# Nanobody substitutions at the surface of a DnaJ domain-containing protein

The nanobody covers a patch formed by two helical stretches and the loop between them on its target, a DnaJ domain-containing protein from Desulfobacteraceae. The patch mixes charged side chains with aromatic and aliphatic ones. All structures and binding effects described here are computed predictions, not experimental results.

Target sequence: MLKSYLVLGLSLDATDQEIRKKYLQLVKAYSPEKTPETFKEITTAYESIKDQRSRAETELFSALKNMETSETLKSLAAYIKVKRRNPGLQELLNAIN

Starting nanobody: EVQLVESGGGVVQPGGSLRLSCAASGFTFLPEVMYWYRQAAGIERELIASIDVDGSAYYVDSVKGRFTISRDNSENTMYLQMNSLRAEDTGLYYCAAFVRVVGRSGSAERYHYWGQGTLVTVSS

Predicted starting complex, target first:
């Protein structure tokens, strides 16, 4: 979420109209032919925050991904019995619960 | 079928004017941005101007003040008015369009389409 606002050079309080105007300004100059990677980055950022529905979907997807990552970390720790080379790692894993 | 067709190219004297057109057809939605590129012999294709669906334009420095891009959304046609033409403006001029479409699954996708090009020759 925050990354998309940074990519577009917008404040977090930017309106939908301001987001759209900035998007169009950028893709007029950073065309897909001349700057394909920058164009894709701008377009991806815009699609994630362009309206309330898109922002809500981005938050939901991010929350689901974080839950899966947390479950993956717990599964890995259980499977390999994480050694106490770094006591803070176990503390962090417990805090996620 | 999606098509972009350029017209209006030709031979003109230095200091002269030409107006290029790009007629777009077969699009479900208006292109979000339309572009003019030019390609001179031995040079990579370069962006020279673009215009969004709201009519706001961008120009590279070498054409700013001499060229004017515009579009007519009711006719889905883009124009390039080229004034004060110079020998270095000689090249093949391409229209391109960037458009969002809704896929069969309902997801938004983006496509970039090209025209065939129209030749502009500026010579005395």
């Amino acid at each position: 979420m925050l990354k998309s606002y940074l990519v577009l050079g917008l404040s977090l309080d930017a309106t939908d109209q301001e987001i759209r105007k900035k998007y169009l300004q950028l893709v007029k100059a950073y065309s897909p032919e001349k700057t394909p990677e920058t164009f894709k980055e701008i377009t991806t950022a815009y699609e994630s925050i362009k309206d309330q529905r898109s922002r809500a979907e981005t938050e939901l997807f991010s929350a689901l991904k974080n839950m899966e990552t947390s479950e993956t970390l717990k599964s890995l720790a259980a499977y390999i019995k994480v050694k106490r080379r770094n006591p803070g790692l176990q503390e962090l894993l417990n805090a996620i619960n | 079928e999606v098509q972009l067709v350029e017209s209006g190219g030709g031979v003109v004297q230095p200091g002269g004017s030409l107006r290029l057109s790009c007629a777009a057809s077969g699009f479900t939605f208006l292109p979000e941005v339309m572009y003019w590129y030019r390609q001179a012999a031995g040079i990579e294709r370069e962006l020279i101007a673009s215009i969004d669906v709201d009519g706001s334009a961008y120009y590279v420095d070498s054409v700013k003040g001499r060229f004017t891009i515009s579009r007519d959304n009711s006719e889905n046609t883009m124009y390039l008015q080229m004034n004060s033409l110079r020998a270095e403006d000689t090249g093949l001029y391409y229209c391109a369009a960037f458009v969002r479409v809704v896929g069969r699954s309902g997801s938004a996708e983006r496509y970039h389409y090209w025209g065939q090009g129209t030749l502009v020759t500026v010579s005395s």

Residues are numbered sequentially along each chain, not by an antibody scheme. On the target, the first helical stretch presents R20, Y23, L24, V27, K28 and A29, the loop runs from S31 to K34, and the second stretch presents F39, T43, Y46, E47 and K50. At the outset, CDR1 and CDR2 lie mainly along the first stretch, framework residues meet the loop, and CDR3 reaches across to the second stretch.

Each step makes one substitution in the parent sequence, meaning the best design so far, and is compared with it.

## 1. L30R

L30R, in CDR1, leaves predicted binding essentially unchanged. Neither leucine nor arginine keeps a steady contact with the target, which may explain why a new charge is tolerated. Elsewhere, binder R110 loses its packing against target E47 at no evident cost. The parent sequence keeps L30.

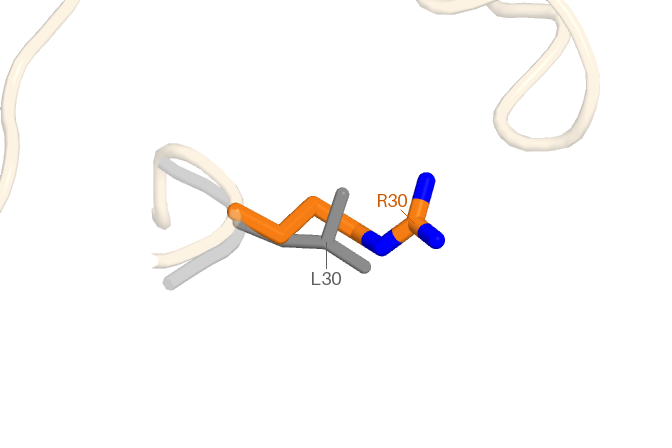
L30R is shown with the old side chain in gray and the new one in orange; target residues, blue in close-ups, are too distant to be drawn here. In every panel, a dashed line is a polar contact in that particular model; only those that persist from model to model count as bonds in the text.

## 2. R110E

With R110E, in CDR3, the nanobody is far less likely to bind, by the model. The arginine hydrogen-bonds to target Y23 and lies against target E47, with which it forms a salt bridge. The glutamate variant cannot be placed reliably on the target. Reversing the charge probably turns attraction to E47 into repulsion, and R110 is retained.

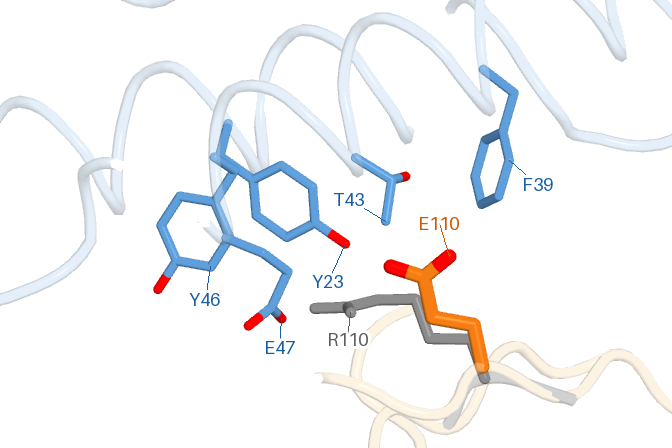
R110E is laid onto the earlier design's pose, beside target Y23, F39, T43, Y46 and E47.

## 3. S56Y

The CDR2 substitution S56Y is predicted to weaken binding. Serine makes a backbone hydrogen bond to target K28, whereas the tyrosine variant has no dependable binding geometry. A backbone bond does not itself require serine, so the difficulty may lie in fitting a bulky ring near K28. The substitution is dropped.

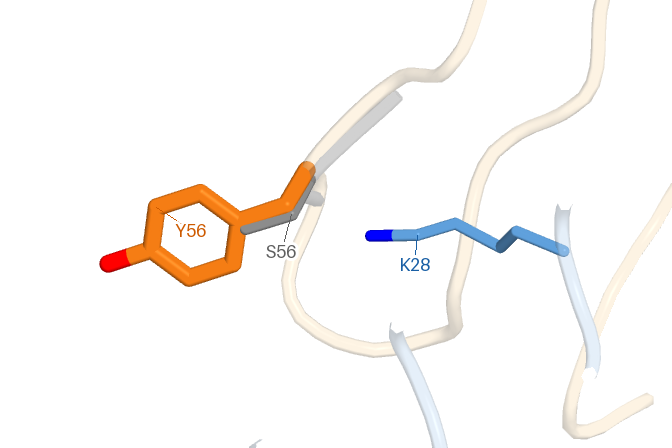
S56Y is shown next to target K28.

## 4. Y58V

Y58V, also in CDR2, ranks about level with the parent sequence. Tyrosine rests against target K28 and A29, while the smaller valine reaches only K28. Binder Y37 loses its hydrogen bond to target S31 and its contact with E33, and binder Y35 leaves S31.

In exchange, binder V33 meets target V27, binder Y37 meets target P32, and binder E44 forms a salt bridge with target K34. These gains plausibly offset the losses. With no net advantage, Y58 stays.

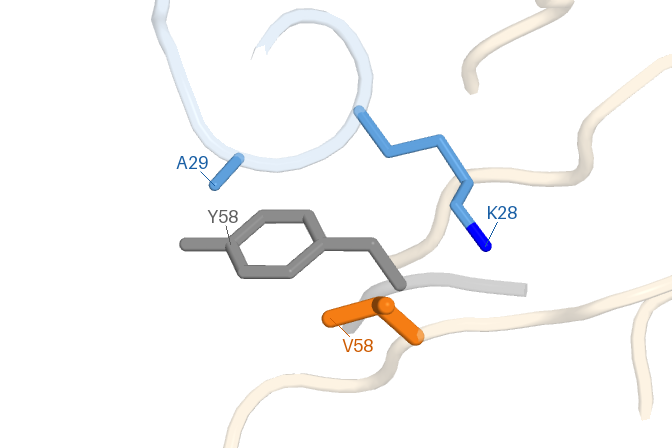
Y58V is shown with target K28 and A29.

## 5. Y35Q

Y35Q, in CDR1, is expected to reduce affinity sharply. Tyrosine hydrogen-bonds to the backbone of target V27 and fits against K28, S31 and P32, where the helix gives way to the loop. The model finds no convincing placement for the variant. Glutamine can also form hydrogen bonds, but it probably lacks the reach and broad, rigid surface that suit this corner. Y35 is kept.

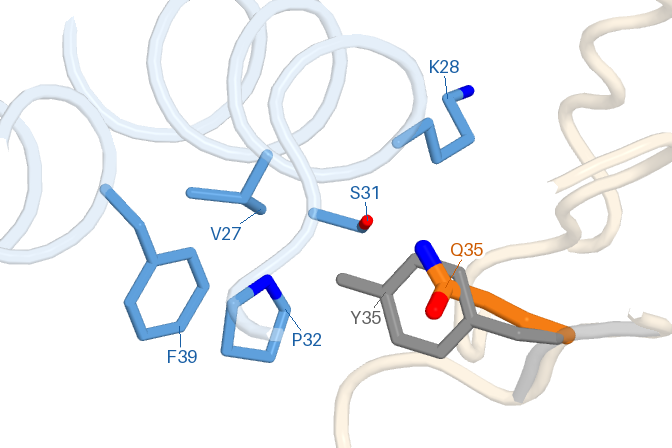
Y35Q is superimposed on the earlier design's pose, with target V27, K28, S31, P32 and F39.

## 6. Y58W

Y58W ranks lower than the parent sequence. Tyrosine's contacts with target K28 and A29 give way to an uncertain binding arrangement. Since valine is tolerated at this position, the site seems to accept a smaller side chain more readily than the larger fused rings of tryptophan. Tyrosine again remains.

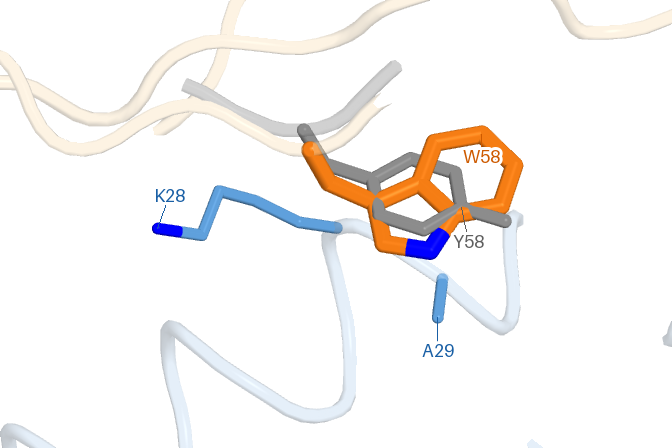
Y58W appears alongside target K28 and A29.

## 7. H112Y

H112Y, in CDR3, is predicted to strengthen binding. Both rings lie against target P32. Elsewhere, binder A108 gains contact with target E47, while binder R110 loses its hydrogen bond to target Y23. Aromatic faces pair well with proline, and tyrosine may cover P32 better, although the contacts alone do not establish the cause. H112Y enters the parent sequence.

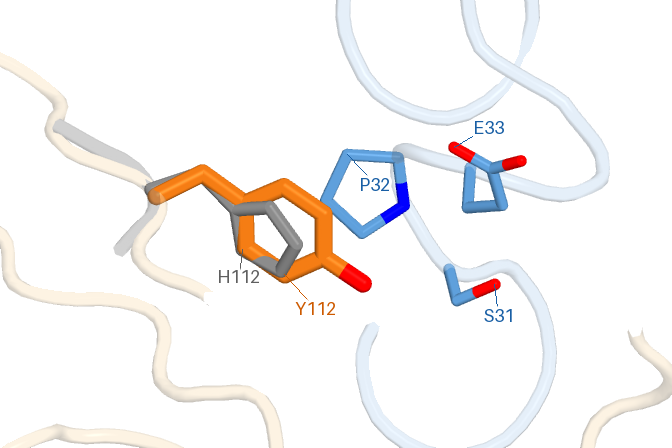
H112Y is shown with target S31, P32 and E33.

## 8. F98I

F98I, in CDR3, is expected to enhance affinity substantially. Phenylalanine contacts target F39, whereas isoleucine contacts both F39 and P32. Binder R100 now rests against target K50, and binder R110 regains its hydrogen bond to target Y23, although binder A108 leaves target E47. The compact, branched side chain may fit this hydrophobic spot better and let the rest of CDR3 settle.

F98I is carried forward with H112Y. The resulting complex also shows binder R100 in a salt bridge with target E47, and binder E32 hydrogen-bonded to target Y23.

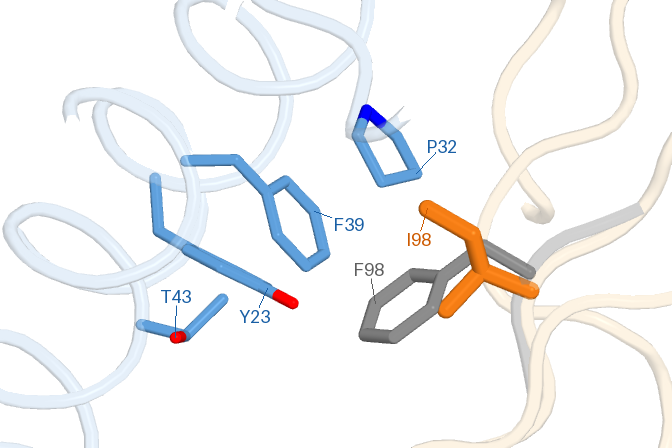
F98I is shown among target Y23, P32, F39 and T43.

## 9. Y112H

Restoring histidine with Y112H has no appreciable effect on predicted binding. In the current parent sequence, tyrosine touches target P32 and E33. Histidine keeps only P32, and binder R100 loses its packing with target K50. The advantage of tyrosine in step 7 therefore appears to depend on context, fading once I98 is present. Y112 is left in place.

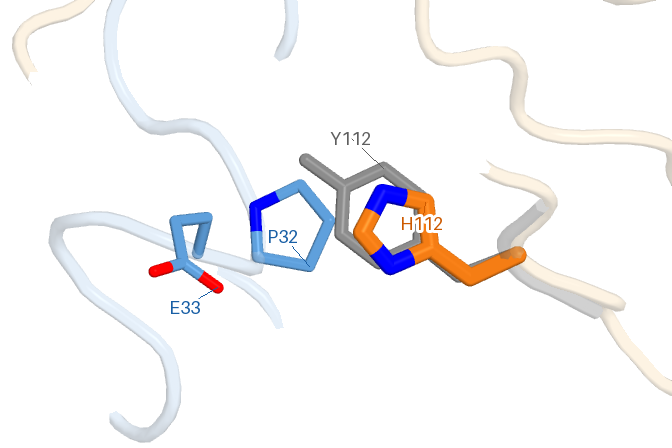
Y112H is shown beside target P32 and E33.

## 10. L30R

L30R, now made alongside I98 and Y112, ranks lower than the parent sequence. Position 30 still has no lasting contact with the target. However, binder R100 loses its salt bridge to target E47 and its packing with K50, and binder R110 no longer lies against E47.

The effect is presumably indirect, perhaps passed from CDR1 to CDR3. A substitution that is neutral in one background can thus carry a cost in another. L30 is retained.

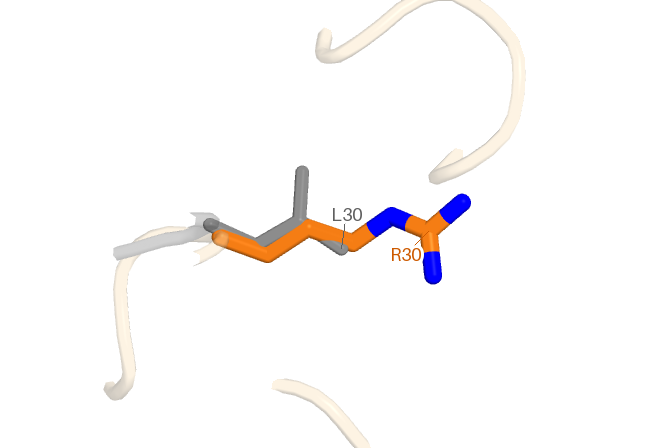
L30R is shown with no target residue near enough to be drawn.

## 11. D52L

D52L, in CDR2, is predicted to weaken binding greatly. Aspartate sits against target L24 and K28 and forms a salt bridge with the lysine. No reliable complex emerges for the variant. Leucine could in principle pack with L24, but it offers nothing to the charged tip of K28, which suggests that charge pairing matters most here. The parent sequence keeps D52.

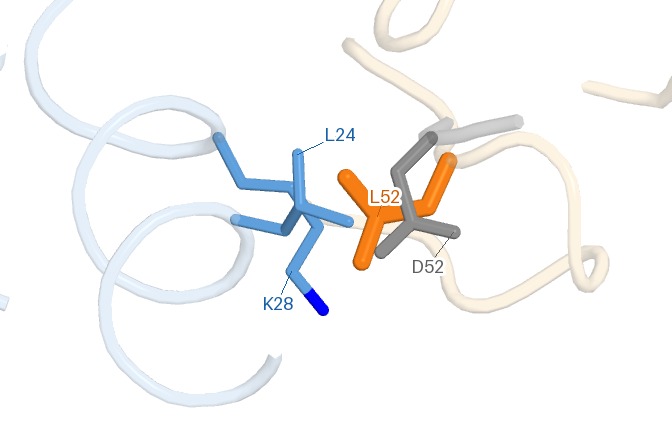
D52L is shown with target L24 and K28.

## 12. R110S

By the model, R110S makes the nanobody much less likely to bind. Arginine lies along target T43 and E47, forming a salt bridge with E47 and a hydrogen bond with Y23. Serine only grazes Y23, F39 and T43. Binder E32 also loses its hold on target Y23, and binder R100 its packing with target K50.

Because serine is neutral, repulsion cannot be the whole explanation for this position's sensitivity. The arginine's own reach and bonding probably matter, and it stays.

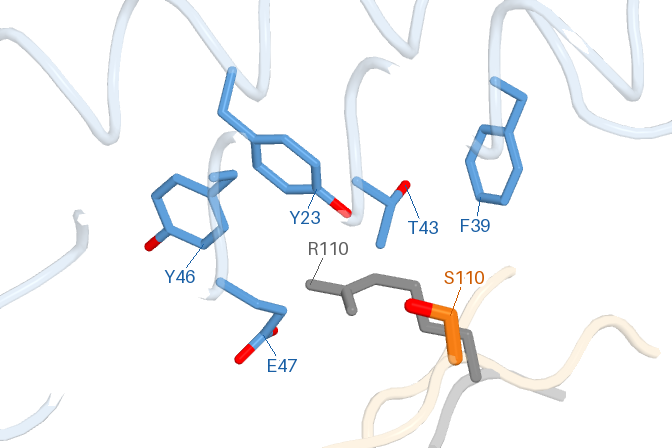
R110S is shown facing target Y23, F39, T43, Y46 and E47.

## 13. Y112M

Y112M is expected to reduce affinity. Methionine touches target P32 and E33 just as tyrosine does, but binder Y35 loses contact with P32, and binder R100 loses its salt bridge to target E47 and its packing with K50. As histidine is tolerated in this background, a flat ring may support the surrounding interface better than a flexible chain. The substitution is not adopted.

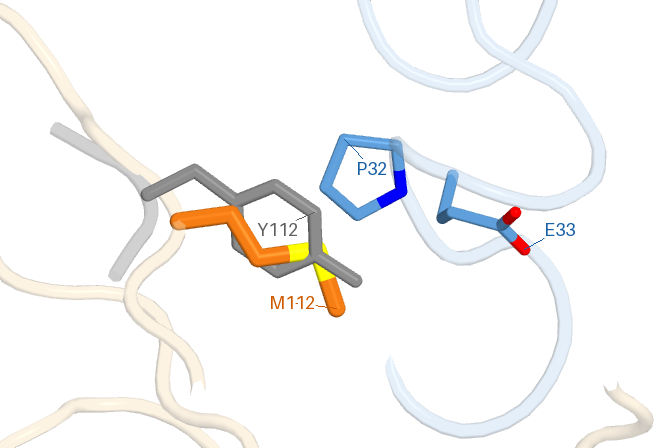
Y112M appears next to target P32 and E33.

## 14. I51T

The CDR2 substitution I51T ranks about the same as the parent sequence. Either residue makes only marginal contact with target K28, so a smaller, more polar side chain probably changes little at the interface. Binder R100 loses its packing with target K50, as in step 9, suggesting that this contact is dispensable. I51 remains.

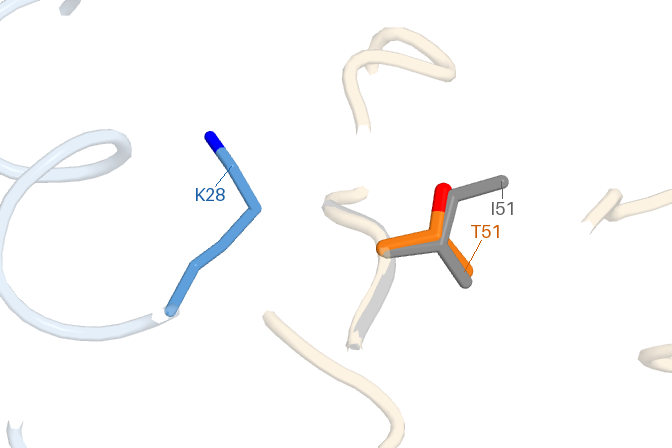
I51T is shown near target K28.

## 15. E32D

E32D, in CDR1, ranks far lower than the parent sequence. Glutamate lies against target Y23 and hydrogen-bonds to it, while aspartate merely brushes L24. Binder R100 also loses its salt bridge to target E47 and draws away from K50. That separation relieves a close approach of like charges, and binder S56 gains a backbone hydrogen bond to target K28, but neither compensates.

Aspartate has the same charge and is one methylene shorter, so insufficient reach to Y23 is the likely cause. E32 is kept.

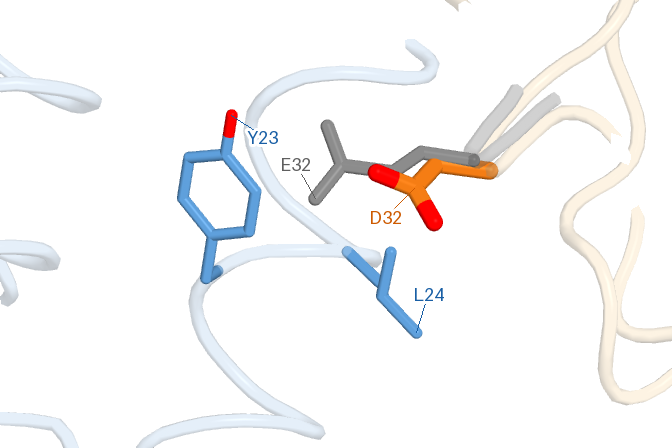
E32D is shown with target Y23 and L24.

## 16. R110N

R110N is predicted to weaken binding severely. Arginine engages target Y23, T43 and E47, whereas the asparagine variant cannot be positioned with confidence. Asparagine can donate hydrogen bonds, but it is short and uncharged. Together with the glutamate and serine results, this points to a need for length and positive charge, though the variants do not separate the two. R110 is retained.

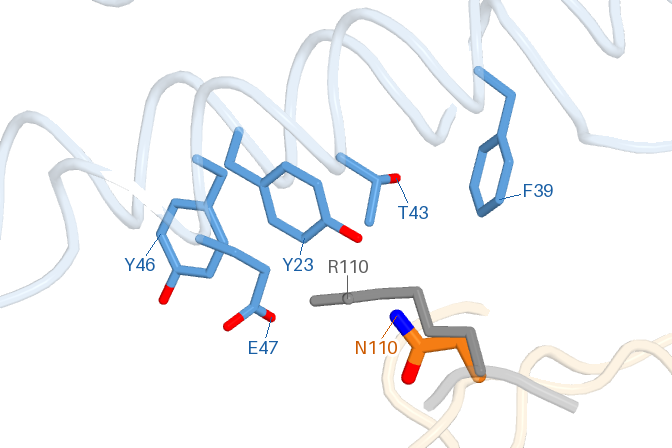
R110N is overlaid on the earlier design's pose, with target Y23, F39, T43, Y46 and E47.

## The highest-ranked design

The best design is the one from step 8, carrying F98I and H112Y. It ranks far higher than the starting nanobody, and its interface is predicted with moderate confidence.

Final sequence: EVQLVESGGGVVQPGGSLRLSCAASGFTFLPEVMYWYRQAAGIERELIASIDVDGSAYYVDSVKGRFTISRDNSENTMYLQMNSLRAEDTGLYYCAAIVRVVGRSGSAERYYYWGQGTLVTVSS

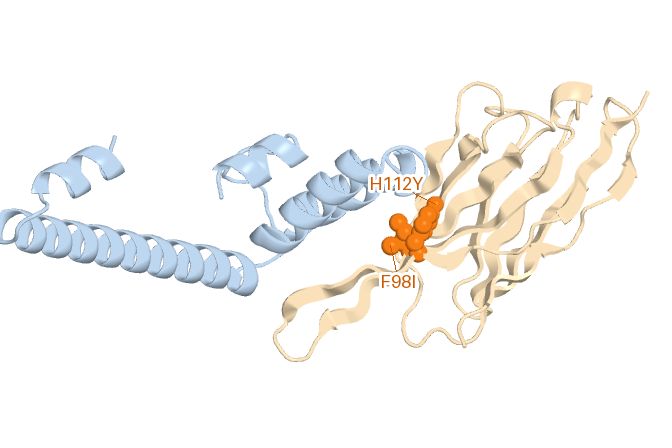
The whole final complex is shown with the target in pale blue, the binder in pale orange, and the side chains changed by F98I and H112Y as orange spheres.

## What this target wants from a binder

Along the helices, the predictions favor polar side chains of the appropriate charge and length. These are arginine at binder position 110 for target Y23 and E47, glutamate at 32 for target Y23, and aspartate at 52 for target K28. The salt bridge from binder R100 to target E47 disappears in several lower-ranked variants, but no substitution tests it directly.

Around target P32, they favor well-fitted packing. Tyrosine at binder position 35 covers the turn from helix to loop, isoleucine at 98 spans target P32 and F39, and a ring suits position 112, where tyrosine and histidine perform similarly once I98 is present. Binder positions 51 and 58 tolerate the smaller threonine and valine, respectively.

The predictions argue against shorter neutral or acidic residues at binder position 110, a shortened acid at 32, leucine at 52, flexible replacements for the rings at 35 and 112, and added bulk at 56 or 58 beside target K28. In the best design they also disfavor arginine at 30, even though that position makes no steady contact with the target.